Substitutions in a nanobody against a GNAT family N-acetyltransferase

The target, a GNAT family N-acetyltransferase from Bacteroidota: MAEVKFQHDGEEPAAFNLFDEDKKIGEMIVEILGGDLKVYHTEVDEDQEGKGYAKLLLDAMSNYARSNQLKVIPLCTYVATQFKRHPDEYQDIWNKEVKPEF

The starting nanobody: QVKLQESGGGLVQPGESLTLSCAVSVRISEAYVMGWYRQAPGKQREMVASILRTGLAEYLDSVKGRFTVSRDNTKNTVKLQMNSLKPEDTAIYYCNALMKGDGRIRYYWGQGTQVTVSS

Structure prediction before any mutation:
Amino acid sequence: MAEVKFQHDGEEPAAFNLFDEDKKIGEMIVEILGGDLKVYHTEVDEDQEGKGYAKLLLDAMSNYARSNQLKVIPLCTYVATQFKRHPDEYQDIWNKEVKPEF
Amino acid sequence: QVKLQESGGGLVQPGESLTLSCAVSVRISEAYVMGWYRQAPGKQREMVASILRTGLAEYLDSVKGRFTVSRDNTKNTVKLQMNSLKPEDTAIYYCNALMKGDGRIRYYWGQGTQVTVSS
């Protein structure tokens, strides 16, 4: 069963890590500064693509942002695209003042 | 290996200016964010300025309007222009980058350059 864990170990970048059993198969690299959660990178291992696993990362991050009263700055293609396609679902956490580079 | 090297620190009087430079051994166009941090004796390291791949910059409130961060992807450098320096700006200044190296995304840090503003 796939599971997302949030890892915030000081010296390492904060990340939502996706595990299938004990194998890490995806990551979402973030930075929390002030009231903002910046999402820099979303990746799922190539052999695991197309299985809805990126959505698990998105959901975990979105739930974390809501639970911690953070506004999300989507600086990676995946999250930016999902926010644009589903604005009603994400408008409560979307910080639109910072535009993604794509 | 990714290496960052700061330069441009020194001893100056209040009100003077310094330009810090950070040379990077790999292409900085792939860095998610680069920035400048500082640490004064007995204090925690704090972010002074950061700059995204897009060129969008953020600043510590106490340096807004005095400091300007910039990046030159062609020269693989990041600079910090520090104007109207104050004694409270005295610190070791570190350059950092968040980027992929050794197959994973991590922070890379320089060794730091001392800035001293004598009162």

The site lay across the target's strands, around Ile29, Lys38, Tyr40 and His41, and extended into loops bearing Glu12, Pro13, Leu75, Val98 and Glu101. The nanobody's CDR1 sat over Tyr40, CDR2 faced Lys38, Leu75 and the C-terminal loop, and CDR3 reached toward Pro13 and Ile29. Numbering is sequential along each chain, and every substitution was in the nanobody. All structures and binding effects here were computed, not measured. Each step was compared with the baseline, the best design up to that point.

The first step changed Tyr32 to Arg in CDR1, and computed binding went down sharply. Like tyrosine, arginine lay against the target's Tyr40 and His41 and hydrogen-bonded to His41. Farther away, the nanobody's Arg104 lost its salt bridge to the target's Glu12 and approached the like-charged Lys24. The local contacts did not explain the drop, though a charge may have been poorly suited to this aromatic patch.

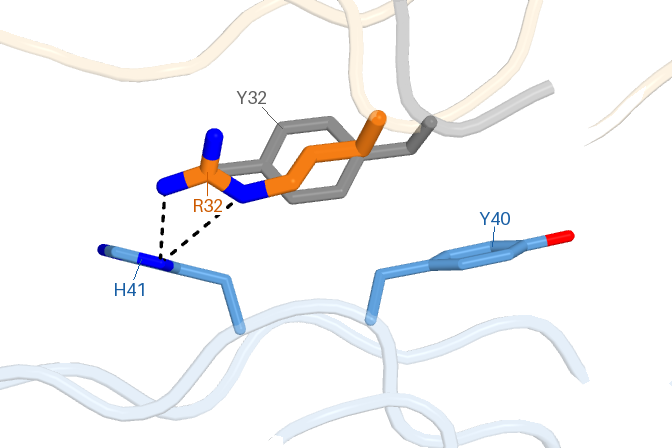
Tyr32 to Arg beside the target's Tyr40 and His41, with the old side chain gray, the new one orange and target residues blue. Each close-up shows one of several predicted models, with close polar atoms joined by dashes; the discussion ignores those that don't recur across predictions.

With Leu56 to Tyr in CDR2, computed binding went up. Both side chains rested on the target's Val98, so no new partner accounted for the gain, although the broader ring may have covered the valine better. Tyr56 joined the baseline.

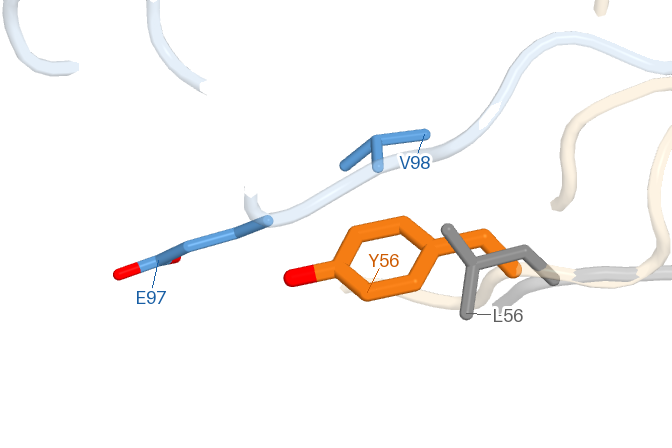
Leu56 to Tyr, with the target's Glu97 and Val98.

Ile105 to Phe in CDR3 brought computed binding down. The ring kept isoleucine's contacts with the target's Ile29 and His41 and also reached Glu27, while the nanobody's Lys100 gained a salt bridge to the target's Glu43. The added contacts left the loss unexplained.

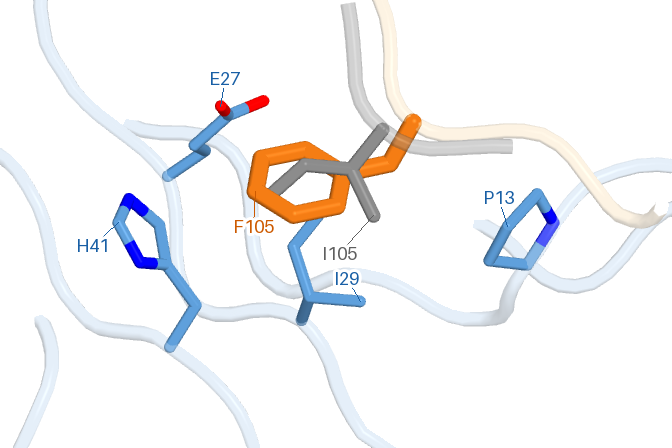
Ile105 to Phe, with the target's Pro13, Glu27, Ile29 and His41.

After Tyr107 to Asp in CDR3, computed binding fell a long way. Tyrosine had lain against the target's Pro13, but with aspartate the nanobody could not be placed reliably. Aromatic rings pair well with proline, and trading one for a carboxylate near the target's Glu11 and Glu12 probably cost nonpolar contact while adding repulsion.

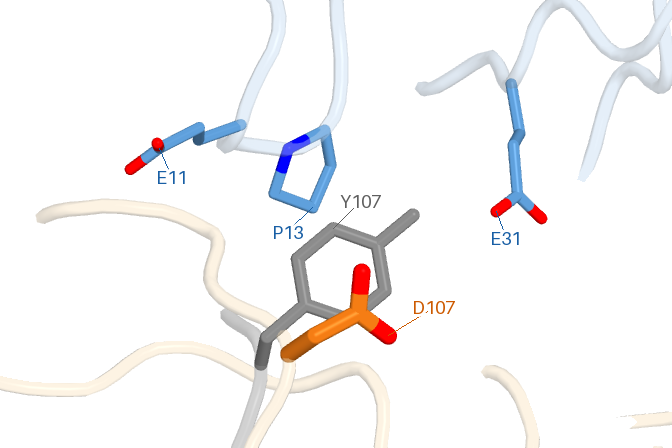
Tyr107 to Asp, with the target's Glu11, Pro13 and Glu31.

Leu52 to Tyr and Glu58 to Asp, made together in CDR2, lowered computed binding. Tyr52 kept leucine's contacts with the target's Tyr40 and Leu75 and added a hydrogen bond to Lys38. Asp58 retained the salt bridge to Lys38 and no longer sat close to the target's Asp36. These changes looked helpful, so they did not explain the decline, and neither substitution could be singled out.

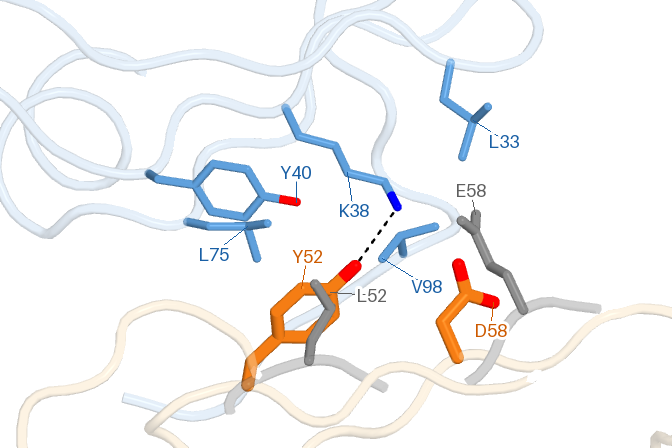
Leu52 to Tyr and Glu58 to Asp, with the target's Leu33, Lys38, Tyr40, Leu75 and Val98.

Computed binding also went down when Tyr32 to Met was paired with Leu98 to Val in CDR3. Methionine touched the target's Tyr40 and Leu75 but gave up His41, and the shorter valine kept Tyr40 but missed Pro13. The nanobody shifted, its Leu52 moving from the target's Leu75 to Val98 and its Arg104 leaving Glu12. Either substitution could have unsettled the fit.

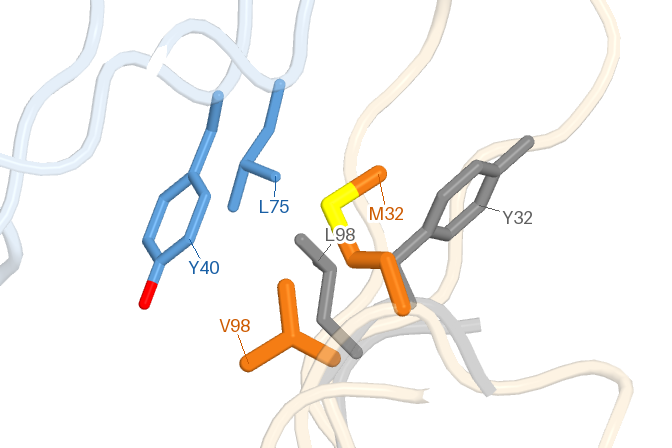
Tyr32 to Met and Leu98 to Val near the target's Tyr40 and Leu75, with the old binder laid onto the new pose.

Val33 to Tyr in CDR1 sent computed binding far down. Valine had sat against the target's Tyr40, whereas tyrosine only grazed Tyr40 and Glu31. A larger residue making poorer contact suggested there was too little room for a ring.

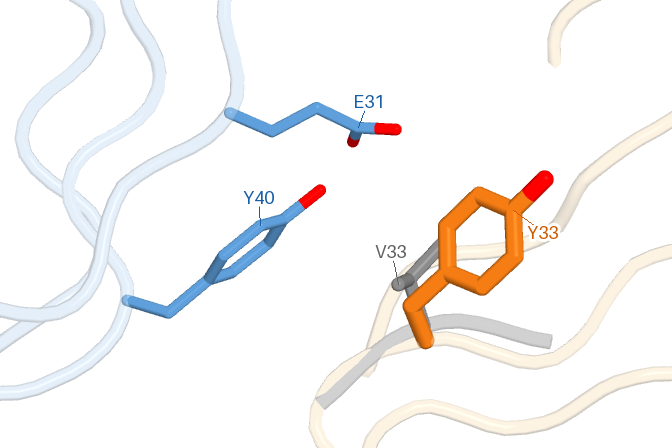
Val33 to Tyr, with the target's Glu31 and Tyr40.

For Tyr56 to Gly, computed binding went down. The contact with the target's Val98 disappeared and nothing lasting replaced it. Glycine may also have loosened the CDR2 backbone.

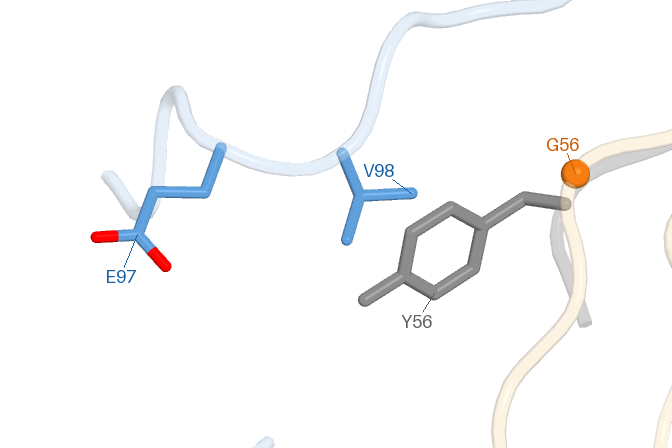
Tyr56 to Gly, with the target's Glu97 and Val98.

The combination of Tyr32 to Arg and Tyr107 to Arg produced a large fall in computed binding. Arg32 kept only the hydrogen bond to the target's His41, and Arg107 exchanged the contact with Pro13 for a salt bridge to Glu31. The nanobody's Arg104 again left the target's Glu12 for Lys24. Since Arg32 alone had already been costly, the effect of Arg107 was unclear, but its salt bridge did not rescue the design.

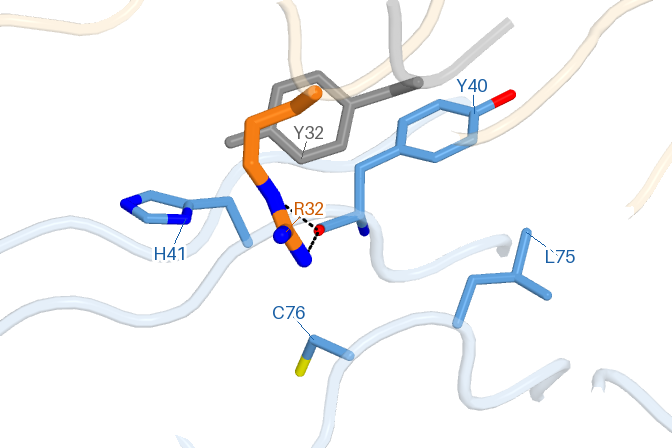
Tyr32 to Arg, with the target's Tyr40, His41, Leu75 and Cys76.

Val33 to Ser together with Glu58 to Thr raised computed binding. Serine stayed against the target's Tyr40 and added a hydrogen bond to Glu31. Threonine replaced the salt bridge to Lys38 with a hydrogen bond, touched Leu33 and removed a negative charge from beside Asp36. The nanobody's Met47 and Ser50 also engaged the target's Glu31, and its Arg53 paired with Glu101, although Tyr32 let go of His41. Small, neutral hydroxyl groups plausibly allowed a closer fit to these acidic strands, but the credit could not be divided. Both substitutions were carried forward.

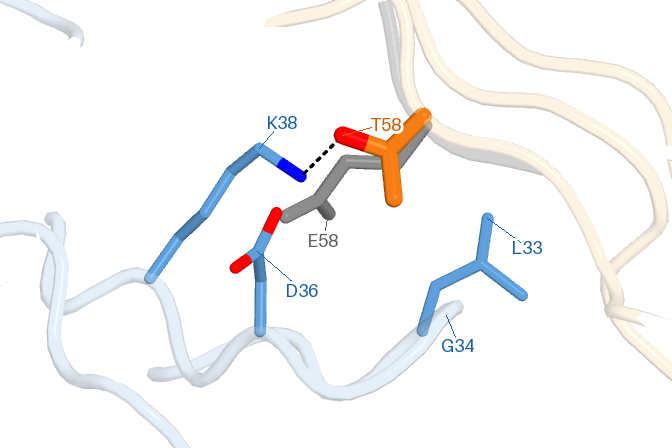
Glu58 to Thr near the target's Leu33, Gly34, Asp36 and Lys38, with the old binder laid onto the new pose.

Ile105 to Phe, tried on this baseline, left computed binding about level. Isoleucine now touched only the target's His41; phenylalanine added Ile29, while the nanobody's Arg104 lost its bridge to Glu12. The ring had brought no benefit in either setting.

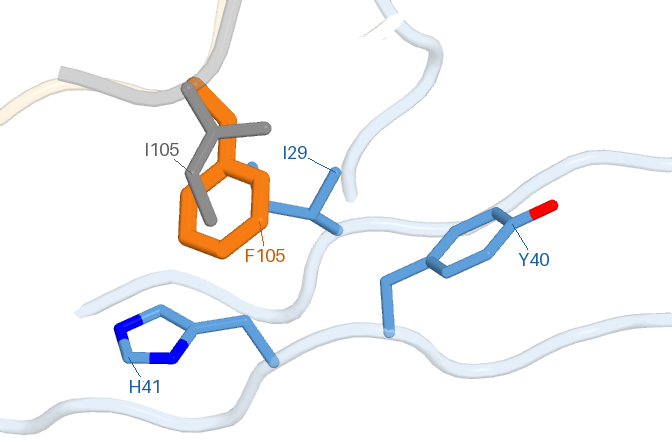
Ile105 to Phe, with the target's Ile29, Tyr40 and His41.

Tyr32 to Met on its own made little difference to computed binding. Both residues leaned on the target's Tyr40. With the His41 hydrogen bond already gone, an uncharged, largely nonpolar side chain apparently sufficed.

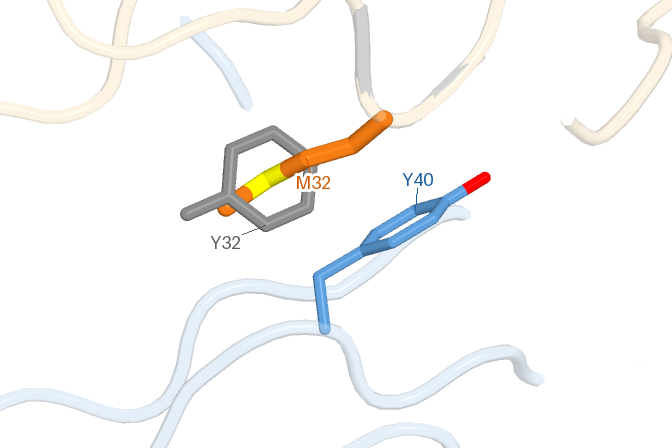
Tyr32 to Met, with the target's Tyr40.

With Tyr56 to Ser, computed binding held roughly steady. In this baseline the tyrosine hydrogen-bonded to the target's Asp36 and Glu97 and lay against Lys38, Ile73 and Val98. Serine merely brushed Val98, and the nanobody's Leu60 picked up the target's Leu33. The contacts did not explain why so much could be spared, though the revised interface may have depended less on position 56.

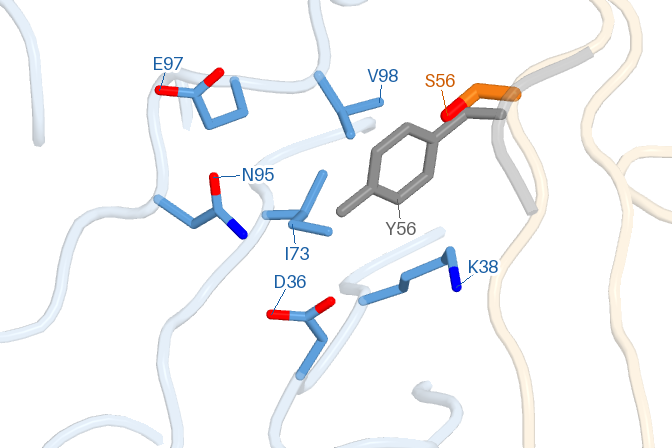
Tyr56 to Ser, with the target's Asp36, Lys38, Ile73, Asn95, Glu97 and Val98.

Combining Tyr32 to Met with Arg104 to Gln in CDR3 left computed binding essentially unchanged. Methionine again kept the target's Tyr40, while glutamine lost the salt bridge to Glu12 and found no stable partner. As Met32 alone had been neutral, that bridge seemed to contribute little.

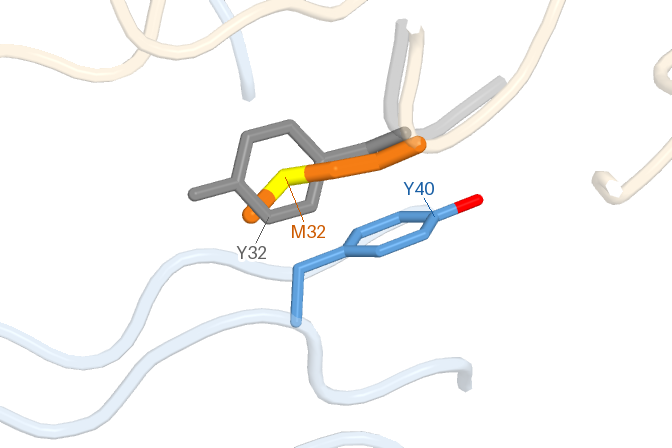
Tyr32 to Met, with the target's Tyr40.

Arg53 to Tyr with Tyr56 to Leu, both in CDR2, took computed binding down. Tyr53 hardly reached the target's Glu101, with which arginine had formed a salt bridge, and Leu56 retained only Val98. The tolerance of Ser56 hinted that the lost bridge mattered, but leucine had also done worse than tyrosine earlier, so both may have contributed.

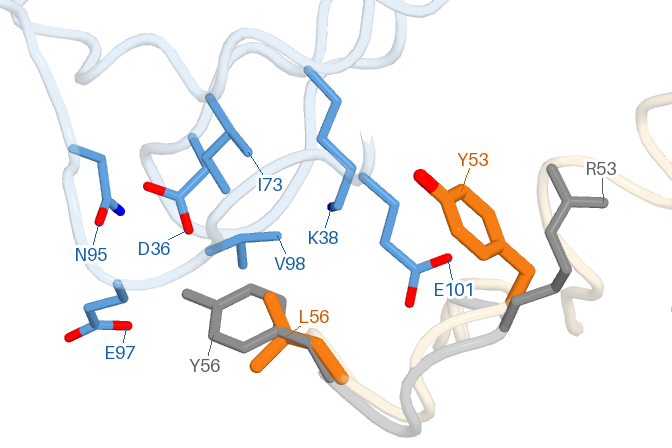
Arg53 to Tyr and Tyr56 to Leu, with the target's Asp36, Lys38, Ile73, Asn95, Glu97, Val98 and Glu101.

Ser33 to Ile drove computed binding steeply down. Isoleucine still touched the target's Tyr40 but could not hydrogen-bond to Glu31, and the nanobody shifted. Its framework lost contacts too, Arg45 parting from the target's Glu11 and Met47 from Glu31 and Leu33. As with tyrosine here, bulk probably prevented a close approach.

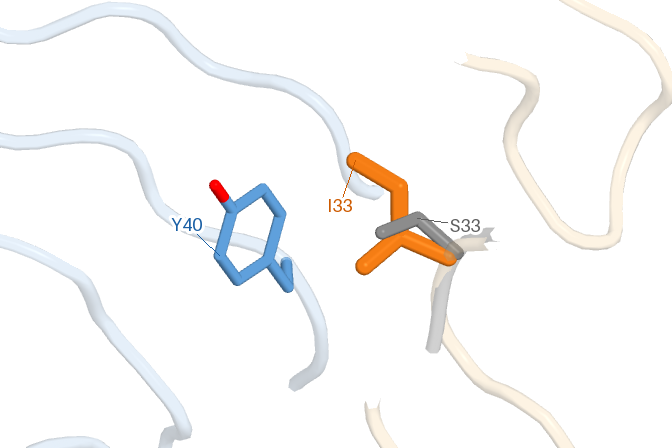
Ser33 to Ile near the target's Tyr40, with the old binder laid onto the new pose.

Computed binding scarcely moved with Thr58 to Ser. Serine preserved the contact with the target's Leu33 and the hydrogen bond to Lys38, and added one to Asp36. Threonine's methyl group appeared dispensable, but the baseline kept Thr58.

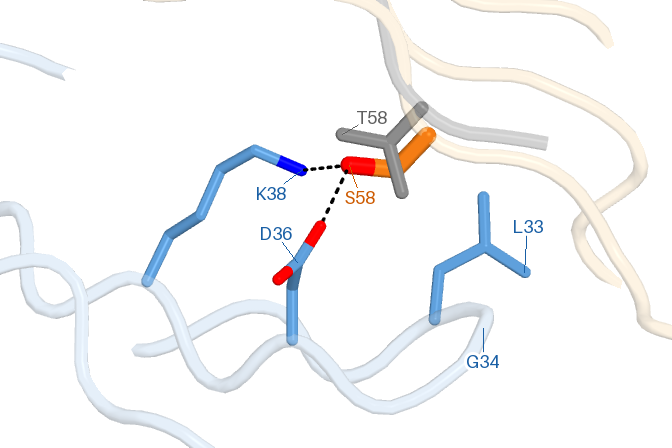
Thr58 to Ser, with the target's Leu33, Gly34, Asp36 and Lys38.

Leu52 to Arg caused a large drop in computed binding. Leucine had nestled among the target's Lys38, Tyr40 and Leu75. Arginine kept Leu75 but left the other two and formed a salt bridge with Glu101, which seemed a poor exchange for a snug nonpolar fit.

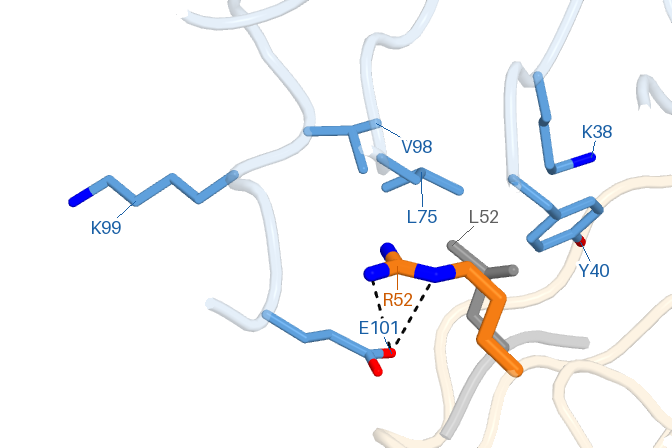
Leu52 to Arg, with the target's Lys38, Tyr40, Leu75, Val98, Lys99 and Glu101.

With Leu52 to Phe, computed binding went far down as well. The ring touched the target's Tyr40 and Leu75 but not Lys38. The nanobody's Tyr32 regained His41, but Tyr56 lost its bond to Asp36, Thr58 left Leu33, and Trp109 lost its bond to the Glu11 backbone. Shape apparently mattered as well as hydrophobicity, consistent with the decline in the design carrying Tyr52.

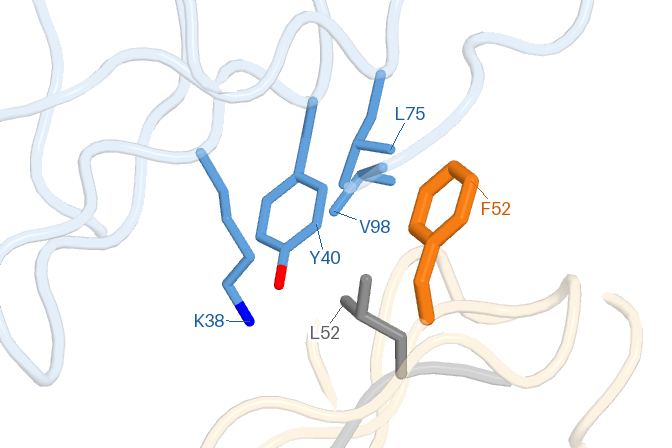
Leu52 to Phe, with the target's Lys38, Tyr40, Leu75 and Val98.

The best design overall carried Val33 to Ser, Leu56 to Tyr and Glu58 to Thr. Its computed binding was far above that of the start, and its interface was predicted with confidence.

Its sequence: QVKLQESGGGLVQPGESLTLSCAVSVRISEAYSMGWYRQAPGKQREMVASILRTGYATYLDSVKGRFTVSRDNTKNTVKLQMNSLKPEDTAIYYCNALMKGDGRIRYYWGQGTQVTVSS

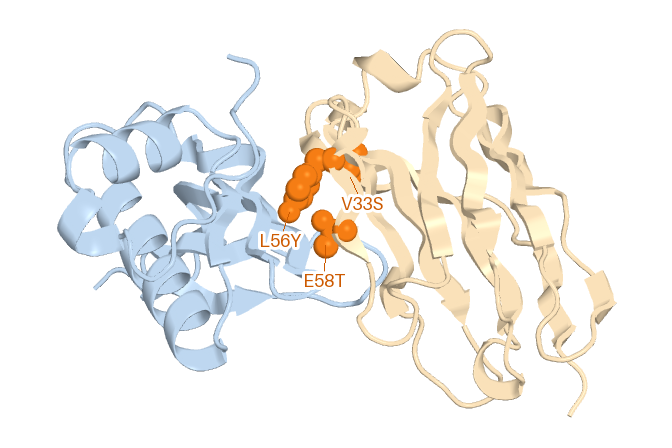
The whole final complex, with the target pale blue, the nanobody pale orange and side chains that differ from the start as orange spheres.

The predictions favored a nanobody that sat close against the target's strands. Position 33 called for a small residue, with serine bonding to the target's Glu31, and position 52 for leucine among Lys38, Tyr40 and Leu75. At 58, threonine or serine suited the space by the target's Asp36 and Lys38. Tyr107 against the target's Pro13 was worth keeping, as, less certainly, were Leu98 by Pro13 and Tyr40 and Arg53 by Glu101. Tyrosine helped at 56, although serine served in the later baseline, where Met32, Gln104 and Phe105 were also tolerated. The predictions argued against bulk at 33, rings or arginine at 52, arginine at 32, glycine at 56 and aspartate at 107, and against giving up close nonpolar contact for an extra salt bridge.